# Side-chain changes in a minibinder against a serine hydrolase family protein

The edge of a β-sheet offers backbone hydrogen bonds to a partner strand, but water can make those bonds too, so a binder also needs side chains that fit the surrounding surface. On this target, a serine hydrolase family protein, such an edge lay beside a helix, and the surface mixed nonpolar side chains with amides and glutamates. All structures and binding outcomes described here came from computer prediction, and none was measured.

Target sequence: MINEKINCIIIHGCPSKREEMMNLADRTFDKHWMPWIREKLEAQGTGVEIPMMPTPWEPVYEDYKKEFEKYTINENTVLIGHSCGCSFLVRWLGETKREISKLILVAPWKIANDASELEKAFYEFPIDKSIKDRVKKIIFFTSNNEERDGKEGLKMFHGAIGGQIINLEGRGHYVMRHMGTHEFPELLEVVSND

Starting binder sequence: STATLTLQVGASIIVFIVEVEGTEENPVITAKRRRLDASADSEDATEDERAEARRNDAEALRILFERINALGAAGFAARYQ

The predicted pose of the binder on its target:
Amino acid sequence: MINEKINCIIIHGCPSKREEMMNLADRTFDKHWMPWIREKLEAQGTGVEIPMMPTPWEPVYEDYKKEFEKYTINENTVLIGHSCGCSFLVRWLGETKREISKLILVAPWKIANDASELEKAFYEFPIDKSIKDRVKKIIFFTSNNEERDGKEGLKMFHGAIGGQIINLEGRGHYVMRHMGTHEFPELLEVVSND
Amino acid sequence: STATLTLQVGASIIVFIVEVEGTEENPVITAKRRRLDASADSEDATEDERAEARRNDAEALRILFERINALGAAGFAARYQ
């Protein structure tokens, strides 16, 4: 069988409000492993988009959806989320009933700060169990030293939609400071292999 | 179940201890890495030696995932018990 060319869209995490005033080059939330994986995948012929999500320090689902839907999304698409980006992707797949090839959730997050109505509005959506049947392969990355709330959010996602959990040592929340590197060869393997 | 894969990559000797749990369709893979060669962990290790060890670690991880993908999680665990 001749495979269709895949495309990949990566939804970055949500930074603190401190980053609002930072120059684009100094902002961290779209860095970490994302430029590295883009370089590797593009070298293999895979088109990669990493949209700059609007106001990611105070995310709003409908604003994320509007930006995200400017890109090509179809049954051959690979979607990769980091942290809050995982919640966006899962909610989007749940509400739109779309089919995609692969969903990869890196250090997913679903626990809102109880004092923040904006976070509750973004994170406290019901997870649609039918995603399991509309995505060919679901993969989670977590770590032994992920935060308690991150581990709890993972259980919520995995309990609802299933998939493979890959638990790596010493990766924390999969940010540059925790990993000590911008390289993520394990992600390259799961994107590149069927 | 618990599997062990030992790899030699250059001067590095790397052991992966892999627990496989869950179901065939929804496996949970926990990978722990241990380095058996002590040279890169030494107080005397140079930055070049540390960088080489990091490259060898990455290659070892690539090999691990390649084998898990080829055998499936359950097959990997059975093969390397």
């Amino acid at each position: 069988m001749i495979n269709e060319k895949i495309n990949c869209i990566i939804i970055h995490g949500c930074p603190s409000k401190r980053e609002e005033m930072m120059n684009l080059a100094d902002r961290t939330f779209d860095k970490h492993w994302m430029p590295w994986i883009r370089e590797k995948l593009e070298a293999q012929g895979t088109g990669v988009e990493i949209p700059m999500m609007p106001t990611p320090w105070e995310p709003v689902y409908e604003d994320y959806k509007k930006e995200f839907e400017k890109y090509t999304i179809n049954e051959n698409t690979v979607l990769i989320g980091h942290s809050c980006g995982c919640s966006f992707l899962v909610r989007w797949l749940g509400e739109t009933k779309r089919e995609i090839s692969k969903l990869i959730l890196v250090a997913p997050w679903k626990i809102a700060n109880d004092a923040s109505e904006l976070e509750k509005a973004f994170y406290e959506f019901p997870i649609d169990k039918s995603i399991k049947d509309r995505v060919k392969k679901i993969i989670f990355f977590t770590s032994n030293n992920e935060e308690r709330d991150g581990k709890e959010g993972l259980k919520m996602f995995h309990g609802a939609i299933g998939g493979q959990i890959i638990n790596l040592e010493g990766r924390g929340h999969y940010v540059m400071r925790h990993m000590g590197t911008h390289e993520f060869p394990e992600l390259l393997e799961v994107v590149s292999n069927d | 179940s618990t599997a062990t894969l030992t790899l030699q990559v250059g001067a590095s000797i790397i052991v992966f201890i892999v627990e496989v749990e869950g179901t065939e369709e929804n496996p949970v893979i926990t990978a722990k890495r241990r380095r058996l060669d002590a040279s890169a962990d030494s107080e005397d290790a140079t930055e070049d030696e540390r960088a080489e060890a990091r490259r060898n670690d990455a290659e070892a991880l690539r090999i691990l995932f390649e084998r898990i993908n080829a055998l499936g999680a359950a097959g990997f665990a059975a093969r390397y018990q």

In the starting model, the third strand of the 81-residue binder ran along target residues Q164 to N167, while its first helix lay against the target helix bearing E186, E189 and V190. Each step applied one or more changes to the parent sequence, meaning the best design up to that point. Every residue numbered above 81 belongs to the target, and the others named belong to the binder.

Step 1. I29V removed one carbon from a binder strand residue that rested against target Q164 and shared backbone hydrogen bonds with I165 and N167. With this change, predicted binding suffered. The variant could not be placed reliably on the target, and the parent sequence was kept. Valine suits strands well, so lost side-chain packing seemed a likelier cause than a disturbed backbone.

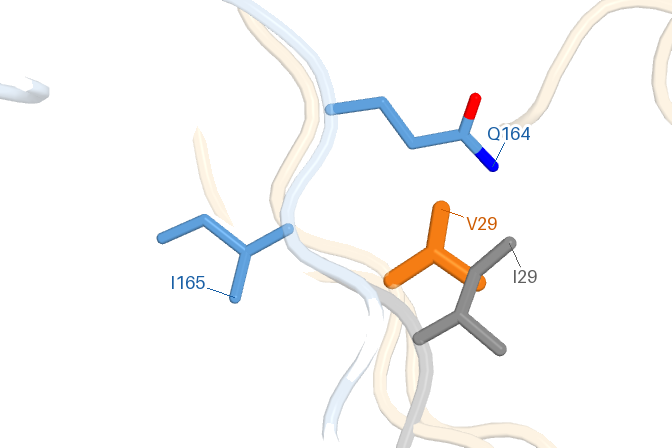
Binder change I29V, with the old side chain in gray, the new one in orange, and target Q164 and I165 in blue. Here and below, any dashes link polar atoms that lie close in one sampled model; the text goes by what most predictions agree on, which may be fewer bonds.

Step 2. P27W put a large aromatic ring early in the binder strand, where proline touched target Q164 and paired through its backbone with I165. There was reason to expect weaker binding, as modelled, and the change was dropped. No dependable complex emerged. Tryptophan may have been too bulky, or the strand may have needed the backbone restraint that proline supplies.

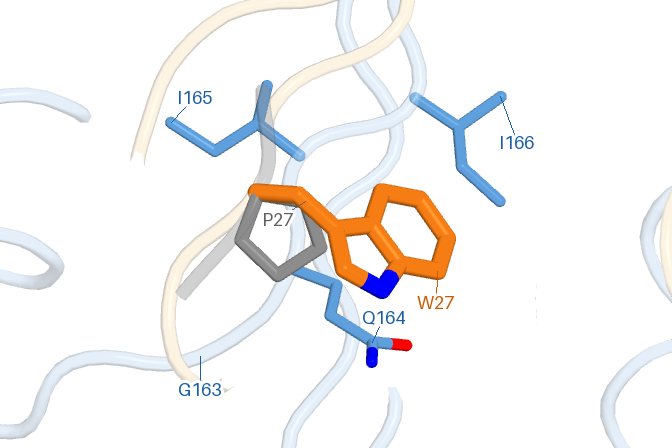
P27W beside target residues G163 to I166.

Step 3. R62E reversed the charge of a binder helix residue lying against target E189. As a variant of the parent sequence, it was predicted to be a weaker binder and was set aside. Its position on the target was uncertain, but a glutamate facing another glutamate would plausibly have replaced attraction with repulsion.

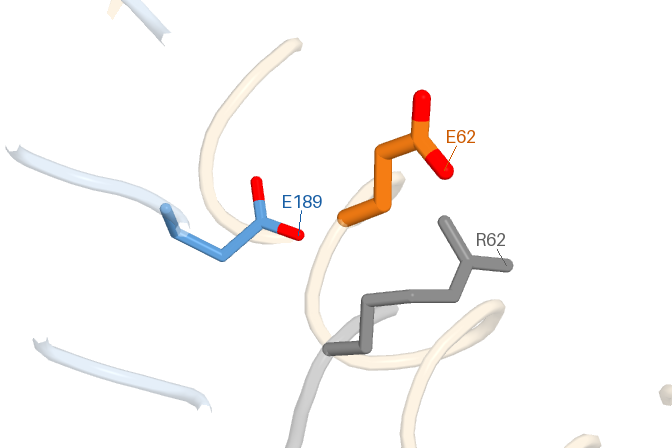
R62E beside target E189.

Step 4. N69L exchanged an amide for a nonpolar group of similar size on the binder helix, where asparagine only grazed target E189 and N193. The predicted effect was weaker binding, so asparagine stayed. The new contacts could not be established. Leucine cannot hydrogen-bond through its side chain, which may have suited this polar rim poorly.

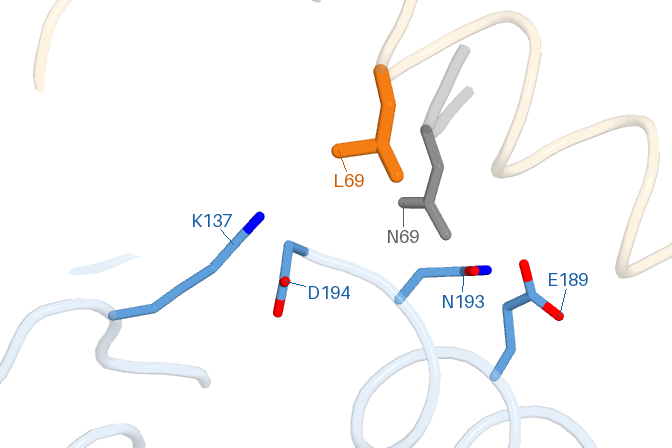
N69L with target K137, E189, N193 and D194.

Step 5. P27V and R33Y altered both ends of the binder's pairing strand, where proline met target Q164 and I165 and arginine brushed E169. Assessed computationally, the pair underperformed the parent sequence and was discarded. The model settled on no clear arrangement. Losing proline's rigid ring was again a possible cause, though the tyrosine's part could not be separated.

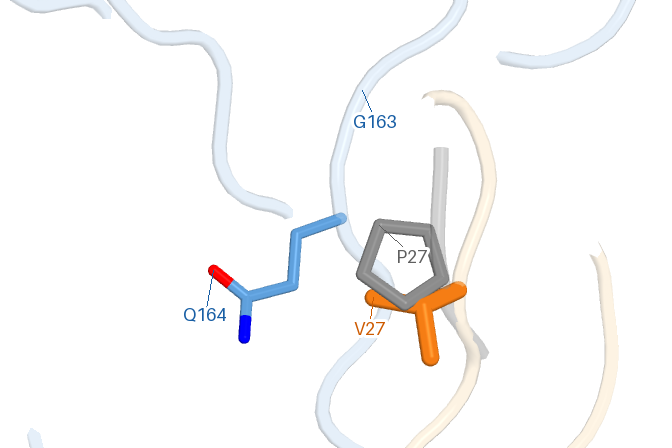
P27V beside target G163 and Q164.

Step 6. P27L replaced the same proline next to target Q164 and I165, while F65K put a charge on the binder helix where phenylalanine nestled among target I166, E186, E189 and V190. As for modelled binding, it suffered, and neither change was kept. No trustworthy placement resulted. Lysine might have liked the glutamates yet been costly to bury against I166 and V190, although either change could have been responsible.

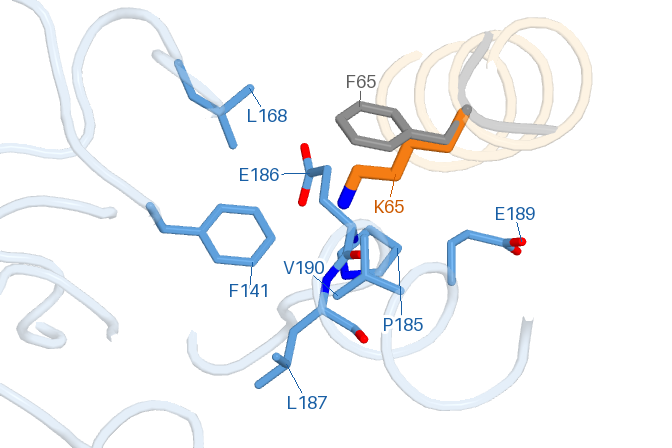
F65K laid onto the parent's pose, among target residues including L168, E186, E189 and V190.

Step 7. F65I kept the binder side chain facing target I166, E186, E189 and V190 nonpolar, but made it smaller and branched. This was expected to weaken binding, and phenylalanine was retained. With the geometry unresolved, the inference was that nonpolar character alone did not suffice. Isoleucine lacks the reach and flat face of an aromatic ring.

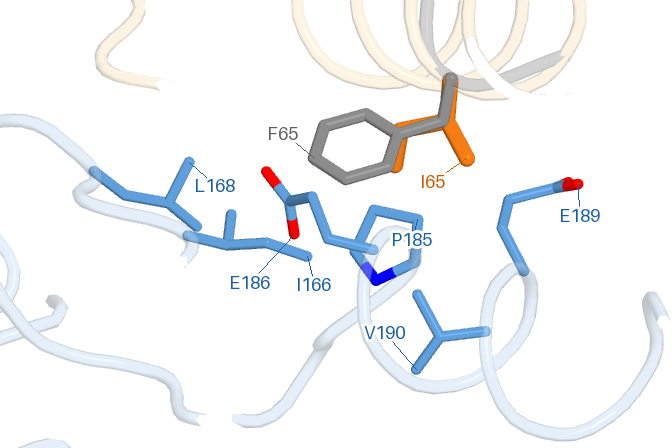
F65I laid onto the parent's pose, near target I166, L168, E186, E189 and V190.

Step 8. N26Q lengthened a binder loop residue that sat against target G162 and G163 and hydrogen-bonded to the G163 backbone. This variant of the parent sequence was a weaker binder in the prediction and went no further. Its docking remained doubtful. Hydrogen bonds depend closely on distance, so the extra carbon may have pushed the amide past its partner.

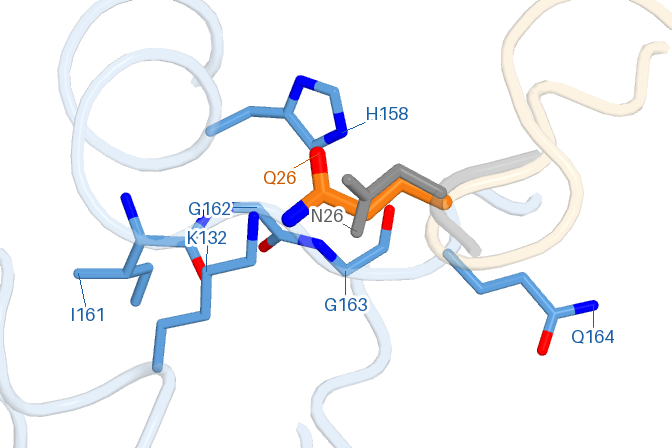
N26Q laid onto the parent's pose, near target residues including K132, H158, G162 and G163.

Step 9. I29V was combined with A58L, trimming the binder strand residue that met target Q164, I165 and N167 while enlarging a helix residue that scarcely reached target P185. The computed effect was that binding got weaker, and the pair was left behind. No contacts could be read with confidence. Since I29V had already fared poorly alone, this showed only that leucine did not rescue it.

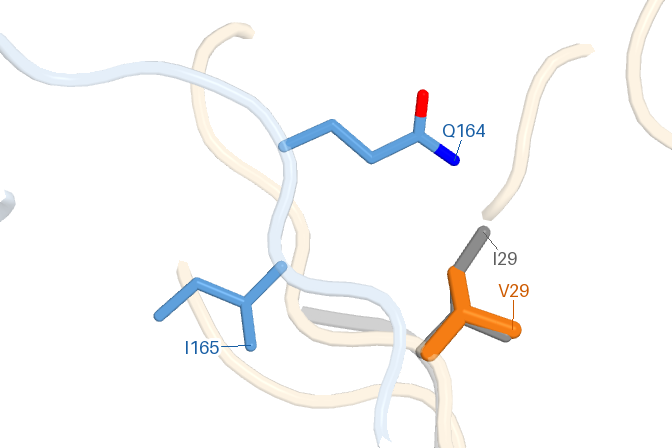
I29V beside target Q164 and I165.

Step 10. A31R placed a long, charged side chain on the binder strand, where alanine had engaged target N167 through the backbone alone. On assessment, the variant fell short of the parent sequence in predicted binding and was not adopted. It found no convincing fit. Arginine may have been too long or too polar for the space beside the paired strands.

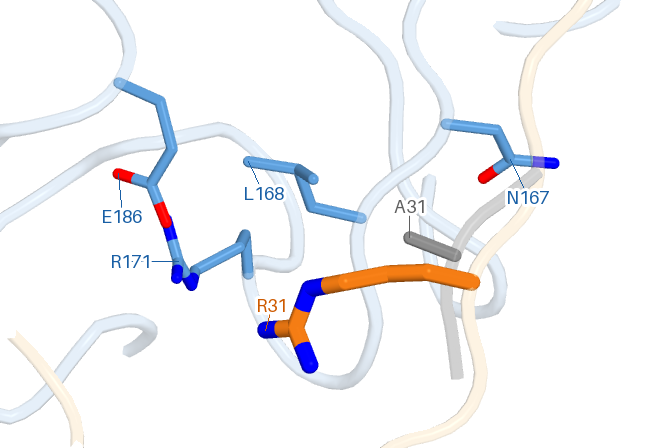
A31R laid onto the parent's pose, with target N167, L168, R171 and E186.

Step 11. I29Q made a binder strand position polar, where isoleucine leaned on target Q164 and paired with the backbone of I165 and N167. Here computed binding suffered, and the parent sequence stood. The complex was poorly defined. Taken with the valine result, this suggested that the position needed isoleucine's full nonpolar bulk, even next to a polar target residue.

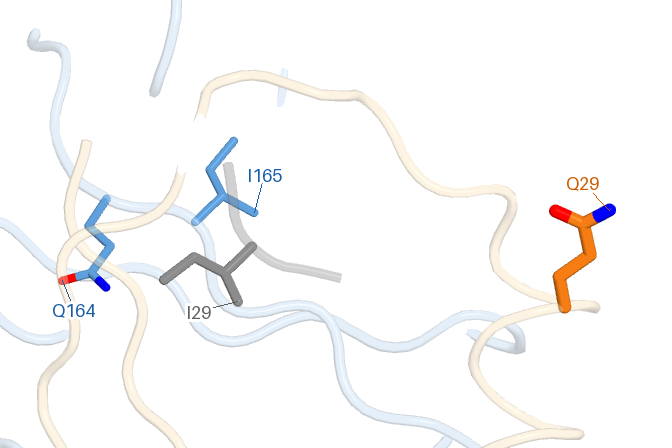
I29Q laid onto the parent's pose, beside target Q164 and I165.

Step 12. K32R preserved the charge of a binder strand residue in faint contact with target E169, and F65M replaced the ring lying against I166, E186, E189 and V190 with a flexible chain. The pair was predicted to give weaker binding, so both changes were dropped. The binding mode was unclear. Loss of the ring would fit the earlier results at position 65, but K32R was never tested alone.

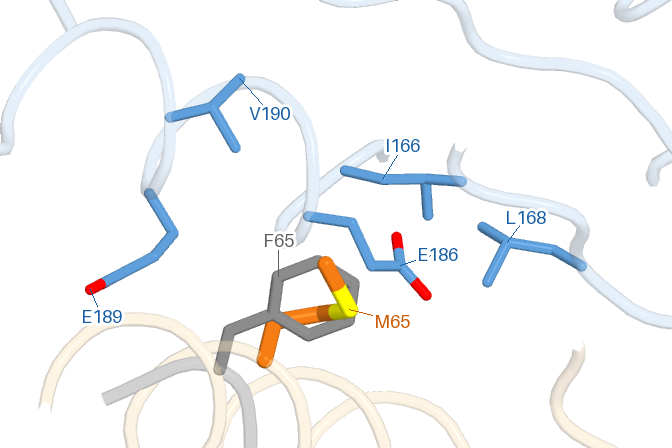
F65M among target I166, L168, E186, E189 and V190.

Step 13. R33D and R62V removed two binder arginines, the first skimming target E169 and the second resting on E189. Relative to the parent sequence, this variant was modelled as a weaker binder and was rejected. It could not be positioned with any assurance. Together the changes made the binder more negative opposite an acidic surface, a plausible cause that singled out neither.

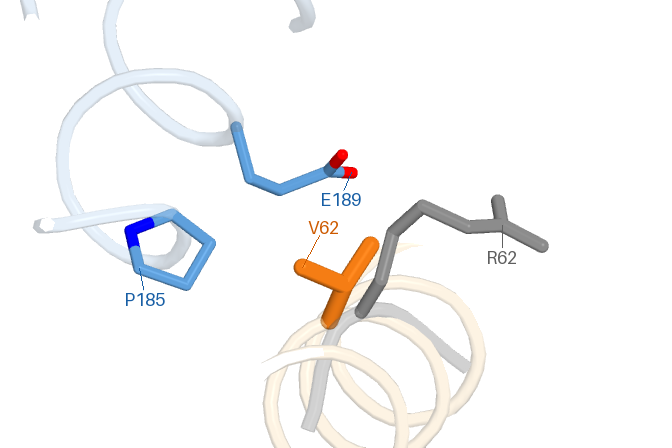
R62V beside target P185 and E189.

Step 14. A31V added two methyl groups to the binder strand residue whose backbone bonded to target N167. The predicted effect was much stronger binding, and this variant became the parent sequence. V31 kept the backbone bond and now also pressed against target L168. Valine favors strand geometry and offers a compact nonpolar surface, so it probably steadied the pairing while covering the leucine. Arginine at this position had offered length and charge instead.

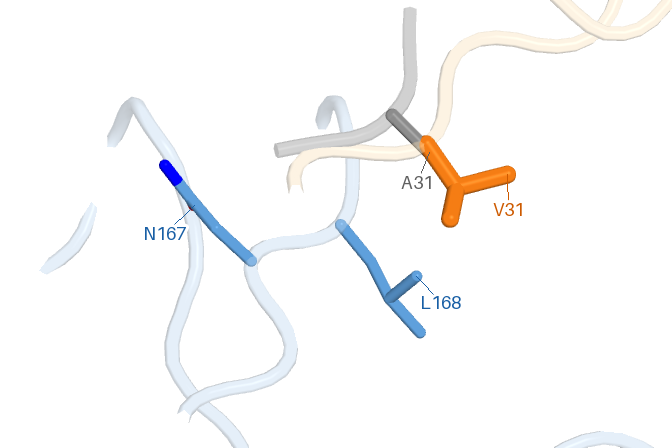
A31V beside target N167 and L168.

Step 15. N26D gave a negative charge to the binder loop residue that touched target G162 and bonded to G163, while V28L enlarged the strand residue lying on I165. On the matter of these changes, predicted binding was essentially unaffected, and neither was carried forward. D26 kept the loop contacts and added a salt bridge to target K132, and L28 still met I165. Unlike glutamine, aspartate preserved asparagine's length, though opposing effects of the two changes could not be excluded.

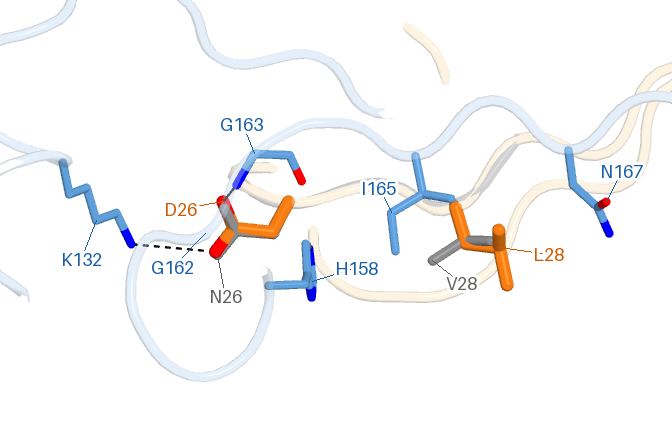
N26D and V28L with target residues including K132, G162, G163 and I165.

Step 16. N69D turned an amide into a carboxylate on the binder helix, where asparagine now made only marginal contact with target K137 and D194. When assessed, the variant was predicted to perform like the parent sequence, which was retained. D69 formed a salt bridge with K137. Staying polar may explain why aspartate was tolerated where leucine, in the earlier parent, was not. Exposed ion pairs often gain little because water already stabilizes both charges.

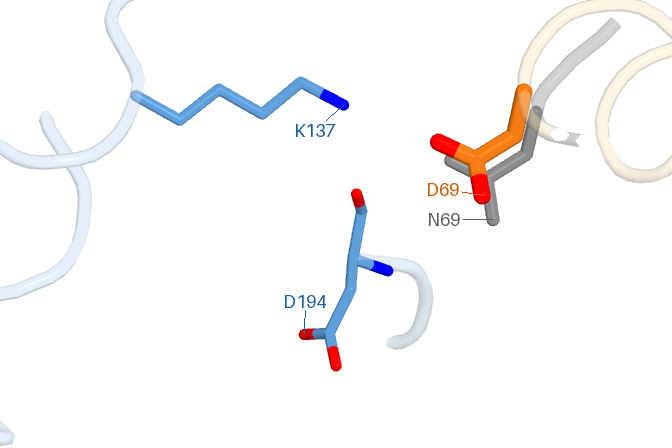
N69D beside target K137 and D194.

Step 17. L61R introduced a positive charge on the binder helix, where leucine lay against target P185 and E186. The computed result gave reason to expect stronger binding, and the change joined A31V in the parent sequence. R61 kept both contacts and formed a salt bridge with E186, although it also approached the positive target R171. Elsewhere, binder R62 gained a salt bridge to E189, K32 settled against E169, and N26 against G163. Arginine's carbon chain probably stood in for leucine while its charged tip matched the acidic helix, apparently outweighing any repulsion.

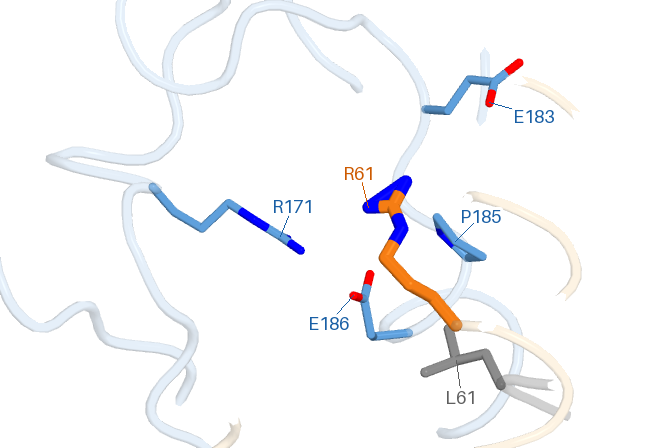
L61R with target R171, E183, P185 and E186.

Step 18. R33A shortened a binder strand residue whose backbone hydrogen-bonded to target E169, and A73P put proline in the binder's second helix, at a position without lasting target contact. As a variant of the parent sequence, the pair was predicted to bind more strongly, and both changes were kept. A33 retained the hydrogen bond, P73 lightly brushed target Q164, and binder N26 lost its packing against G163. These contacts did not explain the gain, and neither change could be credited alone.

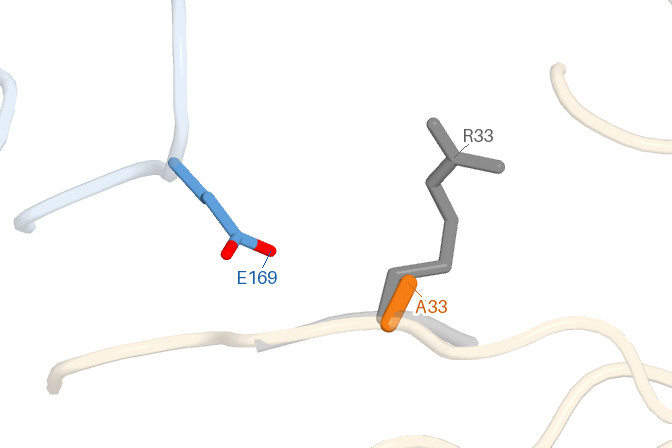
R33A beside target E169.

The best design of the series carried A31V, R33A, L61R and A73P. It was predicted to bind far better than the starting design, and its interface was modelled with confidence.

Final binder sequence: STATLTLQVGASIIVFIVEVEGTEENPVITVKARRLDASADSEDATEDERAEARRNDAEARRILFERINALGPAGFAARYQ

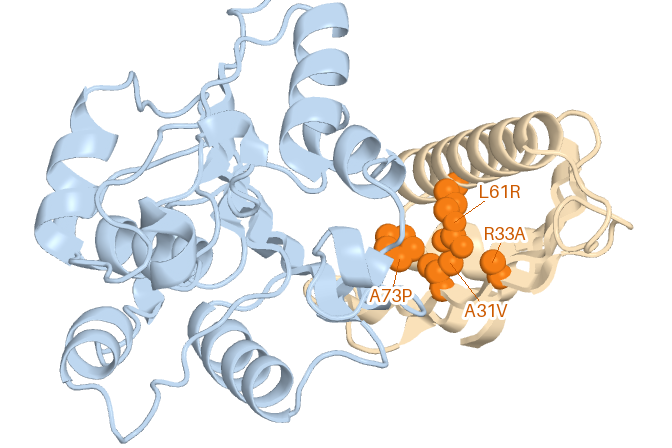
The whole final complex, with the target in pale blue, the binder in pale orange, and side chains that differ from the start as orange spheres.

The predictions favored a binder strand paired with the backbone of target I165, N167 and E169. Along it they preferred proline at 27, isoleucine at 29 and, most clearly, a compact, branched valine at 31 to reach target L168. Position 33 bonded through its backbone and did not need a long side chain. Short polar residues suited the margins, at binder position 26 beside target G163 and at 69 near N193.

On the binder helix, the predictions favored phenylalanine at 65 against target I166 and L168, with arginines at 61 and 62 to meet E186 and E189. They argued against a negative charge at 62, a long charged residue at 31, a longer amide at 26, leucine at 69, a smaller or polar residue at 29, and giving up the ring at 27 or 65. An added salt bridge at the rim was not, by itself, enough to improve predicted binding.